# Designing a nanobody against a glyoxalase-like domain protein

The target is a glyoxalase-like domain protein from Sphingomonadaceae.

Target sequence: MLDYSKVFHTGVLVPDLDEAMAFYARTLGLKFAEPFTLEAFPVWTPEAGLKTITNRFTISCEGPVRLELQQGEAGSFFDAAASRGDHVGLWVDEVAGTVDDLTAQGWSVIAAGAAPEERWGPFAYVRPAGGGMVVELASSMLRPAFERWWQGGPLTLD

Starting nanobody, numbered sequentially along the chain: QVQLQESGGGLVQPGGSLTLSCAASGYSSDINGMGWFRQAPGKENEGVAAIGRRTGRTTYADSVKGRFTISRDNAKDTVYLRMNSLKPEDTAIYYCASAFFFSLGQGLLAYWGQGTQVTVSS

This is the structural model for those sequences.
């Protein structure tokens, strides 16, 4: 069962990360963590299977709920022009178990960090099959790295 | 917390063989794979081999393909790197990594071991 007290971000796909960061810094006063580039980022979707893409992202520093910005490779799930991946992100203790629970209850996986036979990996994007809000399930094992990152340190697991 | 302990490094003649092992503890179902990276003096860290946690799918750097074999003992949470036909260019510190993303790219949110030295010389 999802625990909505674990919401930590809203996520927005953008065509140009630096421009978006500057825009939100100017208009909303947001400060962002140092952008991180995933140069060989594995992403699975039902349509394309497992692909590797470049994805560049950041997150606002102040909580409790942060704004995540992602600039994804053209044509990928994270492409702002073609994707429906704007989302709410939650920490979960186990991604695959949470996906099992949700899919049994009429949700679908629309993207993930690994293929279904690898049991999804460290994140999954899920949506009700009849439409609705996109939710990102993020492994809580990554939380210490993200906390270090939005506090001005590197995005590392120590 | 994942903890990784490498062993099996050492000095070996060109053409020789070594097997490295990496024992993992605290391993999570969300972790996607394990692999070996290496760093020679004055060079960048490079990915050597990786193995998928559930499928056992393997990936190798071109420089080691055909000579190195990565394998896993699921019962012991241990990953092995069998290195055959070793060359002086294989001399490096070899690091085990447990990554959330299955890739030989840069470190992708991974836990790292302390490293084990492999030296190939006469």
């Amino acid at each position: 069962m999802l625990d909505y007290s674990k919401v930590f971000h809203t996520g927005v796909l953008v065509p140009d990360l630096d421009e978006a960061m500057a825009f939100y810094a100017r208009t909303l006063g947001l400060k962002f963590a140092e952008p991180f580039t995933l140069e060989a980022f594995p992403v699975w979707t039902p349509e394309a299977g497992l692909k590797t893409i470049t994805n560049r992202f950041t997150i606002s520093c102040e909580g409790p709920v942060r704004l995540e910005l992602q600039q994804g490779e053209a044509g990928s799930f994270f492409d702002a022009a073609a994707s429906r991946g704007d989302h709410v992100g939650l920490w979960v203790d186990e991604v695959a178990g949470t996906v099992d629970d949700l899919t049994a209850q009429g949700w679908s996986v629309i993207a993930a960090g690994a293929a279904p036979e690898e049991r999804w990996g460290p994140f999954a994007y899920v949506r009700p099959a009849g439409g609705g809000m996109v939710v990102e399930l993020a492994s809580s094992m990554l939380r210490p790295a993200f906390e270090r990152w939005w506090q001005g340190g590197p995005l590392t697991l120590d | 917390q994942v903890q990784l302990q490498e062993s099996g490094g050492g000095l070996v003649q060109p053409g020789g063989s070594l097997t490295l092992s990496c024992a993992a503890s605290g391993y999570s179902s969300d972790i996607n794979g394990m692999g070996w990276f290496r760093q020679a003096p004055g060079k960048e860290n490079e990915g050597v081999a990786a193995i998928g946690r559930r499928t056992g799918r393997t990936t190798y750097a071109d420089s080691v393909k055909g000579r190195f074999t990565i394998s896993r003992d699921n019962a012991k949470d241990t990953v092995y790197l069998r290195m055959n036909s070793l060359k002086p260019e294989d001399t490096a510190i070899y690091y085990c990594a447990s990554a959330f993303f299955f890739s030989l790219g840069q470190g992708l949110l991974a836990y790292w071991g302390q490293g084990t030295q492999v030296t190939v010389s006469s």

Nothing here was measured: all structures and effects on binding are model predictions.

## Trial 1: R54T + F102W + Y111R

The predicted effect of R54T + F102W + Y111R on binding is detrimental. In the starting design, our first reference, CDR2's Arg54 hydrogen-bonds to the target's Glu118 and lies against Arg119, despite the two arginines' like charges. In CDR3, Phe102 grazes the target's Pro42 and Tyr111 rests on its Leu157. The variant has no reliable docking position, so new contacts and individual blame are unknown.

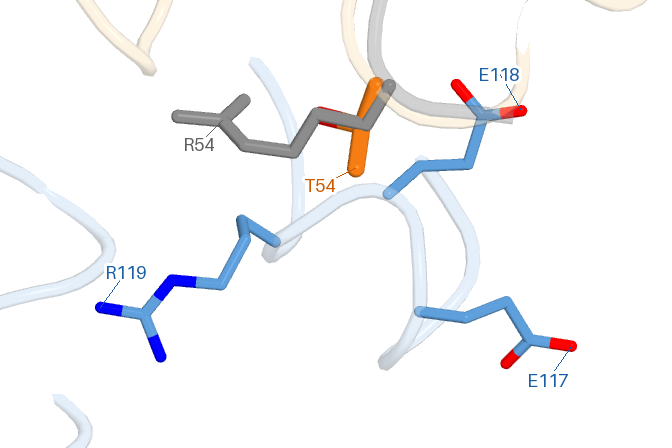
R54T near Glu117, Glu118 and Arg119, with the old side chain gray, the new one orange and target residues blue. Each close-up shows one of several predicted models, with close polar atoms joined by dashes; only those that persist from model to model count as bonds in the text.

## Trial 2: I31R + L109I

With I31R + L109I, the binder's predicted affinity falls. CDR1's Ile31 normally meets the target's Met141, and CDR3's Leu109 its Leu142 and Leu155. The variant cannot be placed with confidence. Either a charge or altered branching could disturb these hydrophobic contacts.

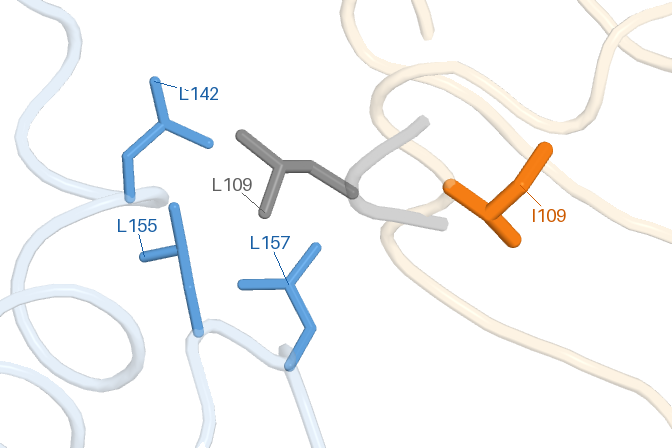
L109I, overlaid on the reference pose, near the target's Leu142, Leu155 and Leu157.

## Trial 3: S29H + T55N

Carrying S29H + T55N, the binder is expected to bind about as well as the reference, which stays. Position 29 in CDR1 only brushes the target's Glu94, as serine or histidine. In CDR2, Asn55 loses threonine's backbone hydrogen bond to the target's Glu118 but keeps the side-chain bond and packing, suggesting that another small polar residue can serve.

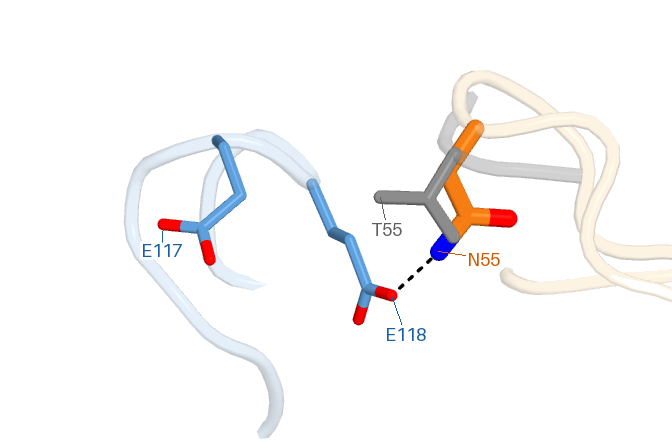
T55N beside the target's Glu117 and Glu118.

## Trial 4: G52H + T55Q + Y111V

The G52H + T55Q + Y111V variant is predicted to bind more weakly than the reference. Gly52 in CDR2 scarcely reaches the target's Glu118, while Thr55 hydrogen-bonds to it. Both grow, and Tyr111 shrinks where it covered the target's Leu157. The resulting pose is too uncertain to reveal which change matters.

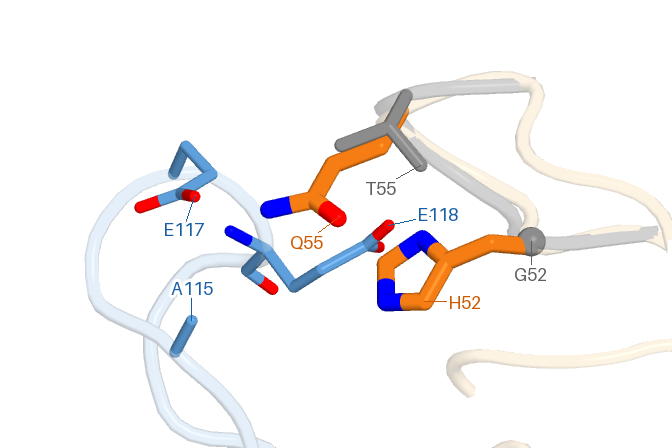
T55Q and G52H, overlaid on the reference pose, near the target's Ala115, Glu117 and Glu118.

## Trial 5: S28G

The computed effect of S28G on binding is neutral, and the reference stays. Ser28 in CDR1 lies against the target's Met141, which glycine hardly reaches. That contact apparently contributes little.

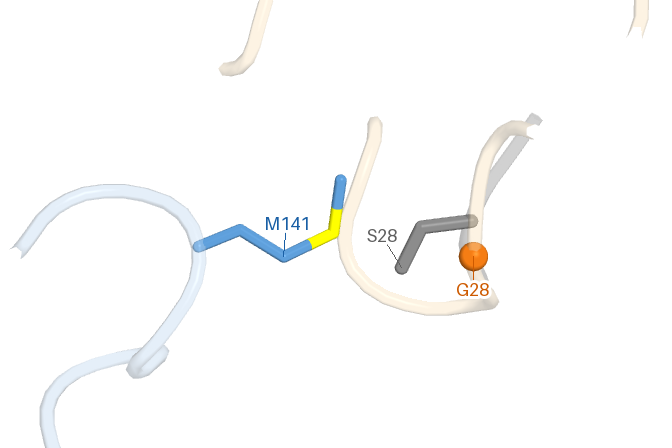
S28G beside the target's Met141.

## Trial 6: D30M

With D30M, the modelled affinity drops. Asp30 in CDR1 packs against the target's Val95 and Ser139, hydrogen-bonding to the former's backbone and the latter's side chain. Methionine lacks the carboxylate that accepts these bonds, which probably explains why no dependable pose remains.

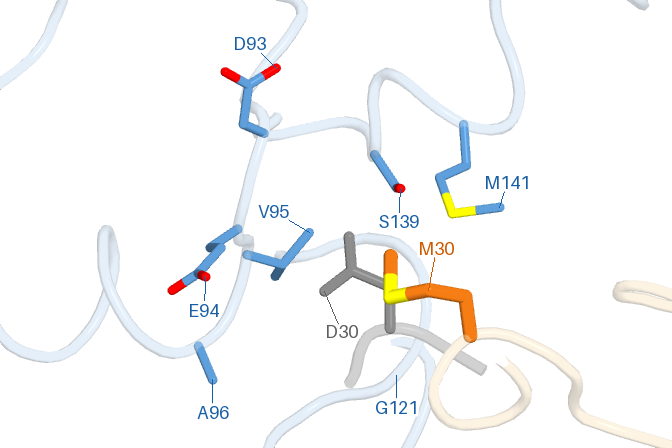
D30M among target residues including Val95, Ser139 and Met141.

## Trial 7: N32E + L109V + Y111V

Carrying N32E + L109V + Y111V, the binder forms a weaker predicted interaction than the reference, and its placement is uncertain. CDR1's Asn32, which skims the target's Gly113, Ala114 and Glu118, becomes acidic. The valines offer less surface to the target's Leu142, Leu155 and Leu157. Repulsion from Glu118 and lost packing are both plausible causes.

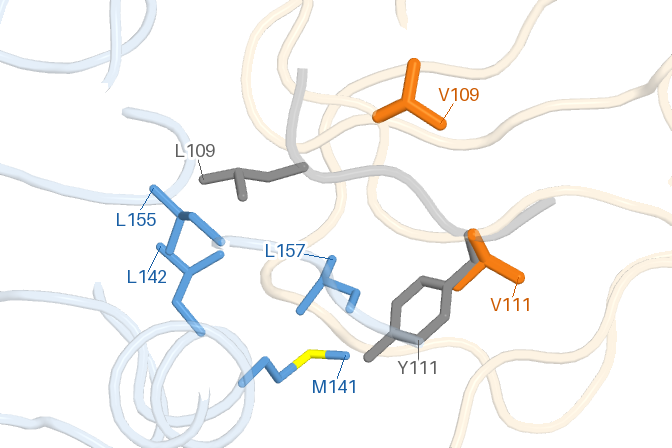
L109V and Y111V, overlaid on the reference pose, near the target's Met141, Leu142, Leu155 and Leu157.

## Trial 8: D30F

The D30F variant is expected to bind less well than the reference, and it finds no convincing pose. Like methionine, phenylalanine cannot reproduce aspartate's hydrogen bonds to the target's Val95 and Ser139. Hydrophobic bulk seems a poor substitute here.

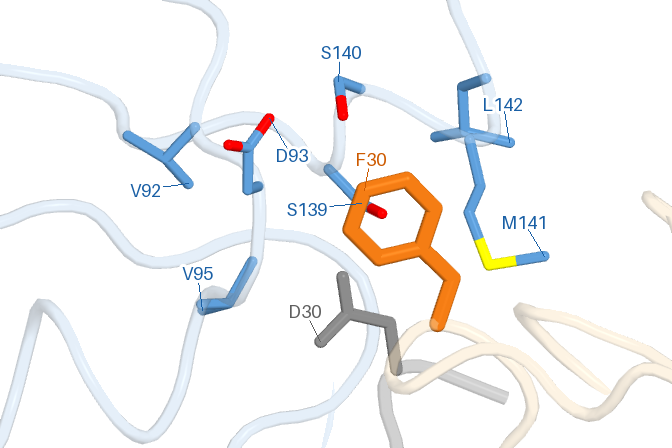
D30F, overlaid on the reference pose, near the target's Asp93, Val95 and Ser139.

## Trial 9: D30N + L109F

The modelled effect of D30N + L109F is unfavorable, again leaving the docking unresolved. Asparagine keeps aspartate's shape but loses its charge and swaps an acceptor for a donor, which could upset the bonds to the target's Val95 and Ser139. However, Leu109 also grows beside the target's Leu142 and Leu155, so the cause is not isolated.

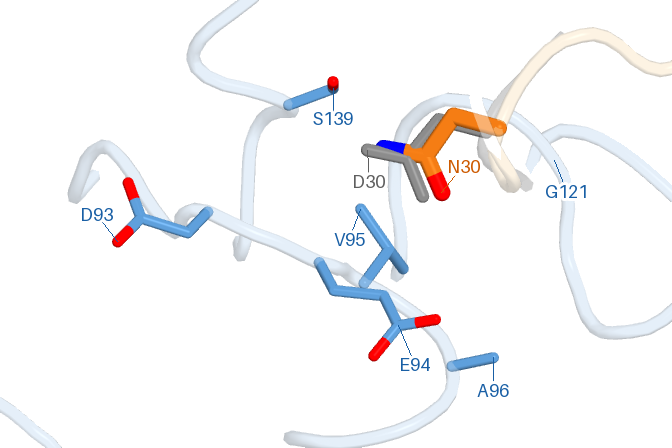
D30N, overlaid on the reference pose, near the target's Glu94, Val95 and Ser139.

## Trial 10: G52L

With G52L, the predicted affinity rises sharply, and this variant becomes the reference. Where glycine made only glancing contact, leucine packs against the helical Glu118 of the target. Glutamate has a hydrocarbon stem beneath its charged tip, and leucine plausibly fills space beside it. Trial 4's histidine came with other mutations, so it offers no clean comparison.

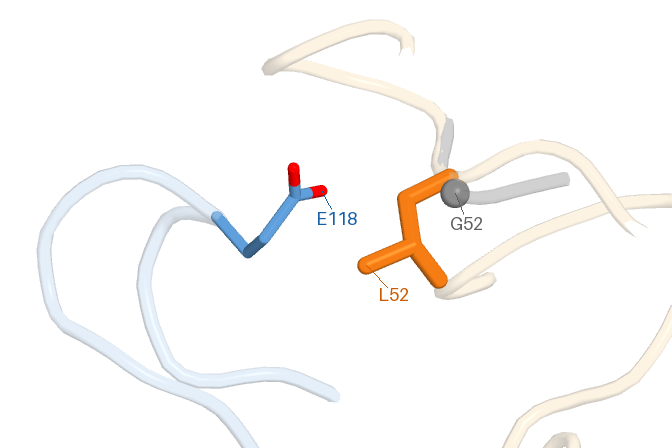
G52L beside the target's Glu118.

## Trial 11: S29V + L108I + Y111F

Carrying S29V + L108I + Y111F, the binder is expected to bind more weakly than the reference. Val29 sits closer against the target's Glu94, CDR3's position 108 trades the target's Leu38 for Phe36, and Phe111 keeps tyrosine's contacts with Met141 and Leu157. The binder's Gln106 even gains a hydrogen bond to the target's Glu39 backbone. These contacts do not explain the decline.

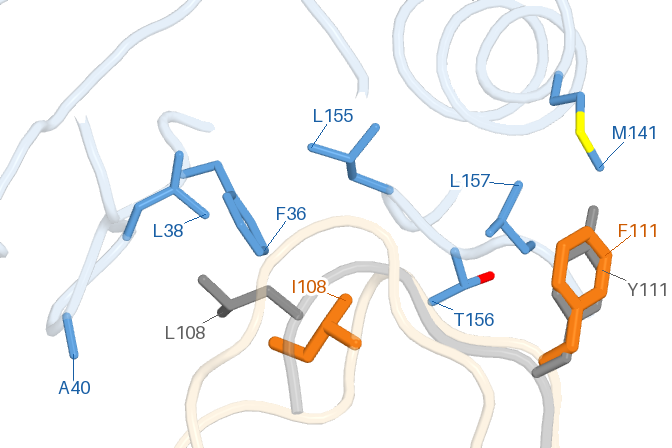
Y111F and L108I near the target's Phe36, Leu38, Met141 and Leu157.

## Trial 12: N32P + G105K

The N32P + G105K variant is predicted to bind more strongly than the reference, which it replaces. Pro32 keeps asparagine's light contact with the target's Ala114 and Glu118 and also brushes Pro122. In CDR3, Lys105 reaches the target's Ala40, where glycine had no steady partner. The binder's Gln106 gains a bond to the target's Glu39 backbone, and its Leu108 meets Phe36. A stiffer CDR1 or better-seated CDR3 could be responsible.

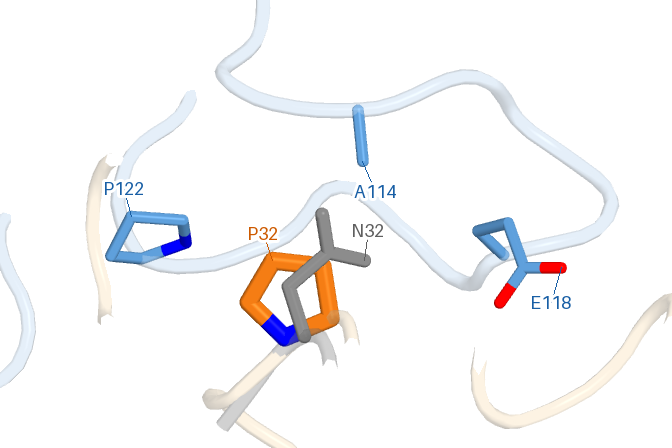
N32P near the target's Ala114, Glu118 and Pro122.

## Trial 13: R54Q + T55Y + K105L

The predicted effect of R54Q + T55Y + K105L is detrimental. Gln54 keeps its backbone bond to the target's Glu118, adds contact with Glu117 and removes the like charge beside Arg119. But Tyr55 loses threonine's side-chain bond and packing with Glu118, and Leu105 lets go of the target's Ala40. These losses may outweigh any relief from repulsion.

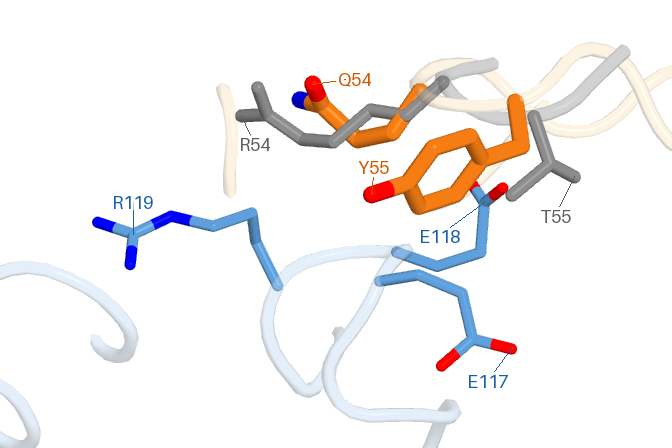
R54Q and T55Y near the target's Glu117, Glu118 and Arg119.

## Trial 14: Q106N + L108G + L109F

With Q106N + L108G + L109F, the computed affinity rises, making this the reference. Asn106 preserves the bond to the target's Glu39 backbone. Gly108 gives up the target's Phe36 and Leu38 and lies loosely along residues 155–157. Phe109 takes over both abandoned contacts while keeping Leu142 and Leu155, and the binder's Pro32 gains the target's Gly121. Glycine may make room for the ring, which in trial 9 came with Leu108 still present and Asp30 replaced.

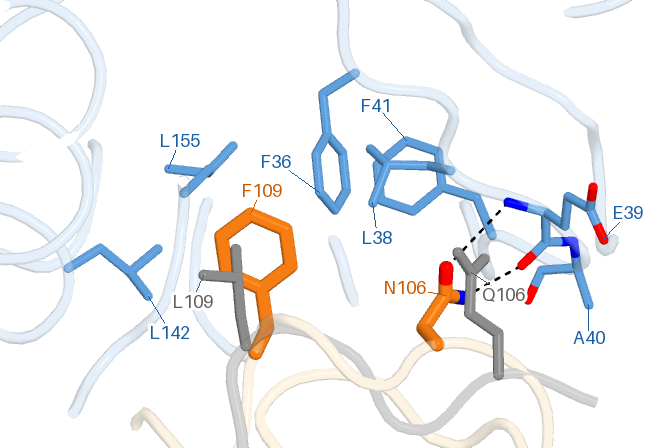
L109F and Q106N near the target's Phe36, Leu38, Glu39, Leu142 and Leu155.

## Trial 15: F102L + S103N

Carrying F102L + S103N, the binder makes a weaker modelled interaction than the reference. Leu102 loses phenylalanine's faint contact with the target's Pro42. CDR3's Ser103 hydrogen-bonds to the target's Ala40 backbone, whereas asparagine merely rests against Ala40. The binder's Phe109 also exchanges the target's Leu38 for Leu157, and its Pro32 loses Gly121. The missing hydrogen bond is one plausible cause.

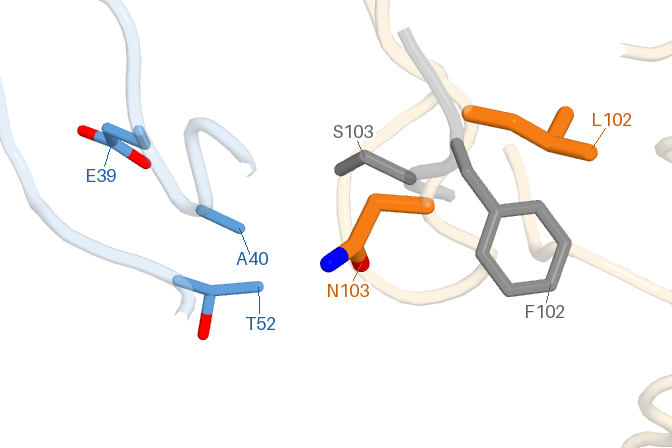
S103N and F102L near the target's Glu39, Ala40 and Thr52.

## Trial 16: A99L

The A99L variant is expected to bind more strongly than the reference, and it is carried forward. Neither alanine nor leucine at this CDR3 position steadily contacts the target, and the binder's Phe109 actually loses the target's Leu142. The contacts leave the gain unexplained, though leucine might support the loop from within.

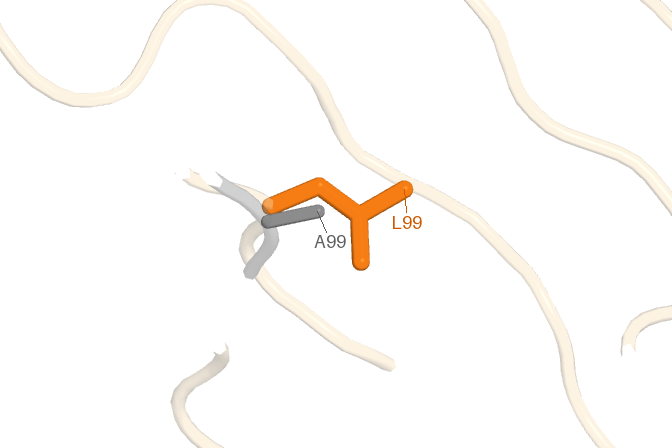
A99L, with no target residue close enough to be drawn.

## Trial 17: P32N + K105R

The computed effect of P32N + K105R is unfavorable. Arg105 keeps the target's Ala40 and adds a salt bridge with Glu39. Meanwhile, Asn32 only skims the surface where proline now packs against the target's Ala114 and Gly121, and the binder's Ile31 loses Met141. Looser CDR1 packing may cost more than the salt bridge returns, although neither mutation is isolated.

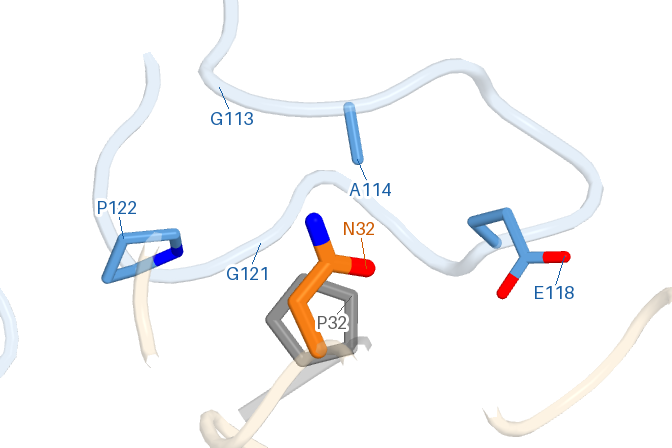
P32N near the target's Ala114, Glu118 and Gly121.

## What the target wants from a binder

The best design comes from trial 16 and carries N32P + G52L + A99L + G105K + Q106N + L108G + L109F. It has a confidently modelled interface and is predicted to bind far better than the start.

Final sequence: QVQLQESGGGLVQPGGSLTLSCAASGYSSDIPGMGWFRQAPGKENEGVAAILRRTGRTTYADSVKGRFTISRDNAKDTVYLRMNSLKPEDTAIYYCASLFFFSLKNGGFAYWGQGTQVTVSS

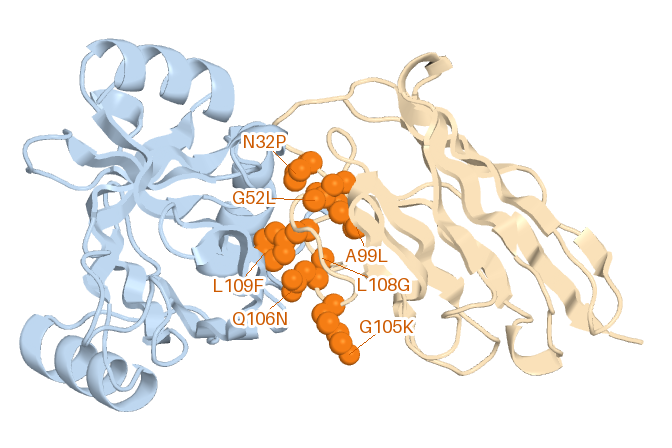
The final complex, with the target pale blue, the binder pale orange and side chains that differ from the start as orange spheres.

In CDR1, the predictions favor Asp30, hydrogen-bonded to the target's Val95 and Ser139, with Ile31 against Met141 and Pro32 against Ala114 and Gly121. In CDR2, they favor surrounding the target's Glu118 with hydrophobic Leu52, the backbone of Arg54 and a small polar residue at 55.

CDR3 supplies the aromatic contacts. Phe100 meets the target's Pro122, Met141, Leu142 and Leu157, and Phe101 its Phe41, Pro42 and Phe123, though neither was varied. Phe109, paired with Gly108, covers the target's Phe36, Leu38 and Leu155, while Tyr111 meets Met141. Polar Ser103 and Asn106 bond to the target's Ala40 and Glu39 backbone, Lys105 rests on Ala40, and Gly108 forms a backbone hydrogen bond with Leu157. Leu99 is favored without direct contact.

The predictions argue most clearly against hydrophobic replacements for Asp30. Glutamine or tyrosine at 55, isoleucine or valine at 109 and replacements for Tyr111 also fared poorly, but only in combinations, so those warnings are tentative.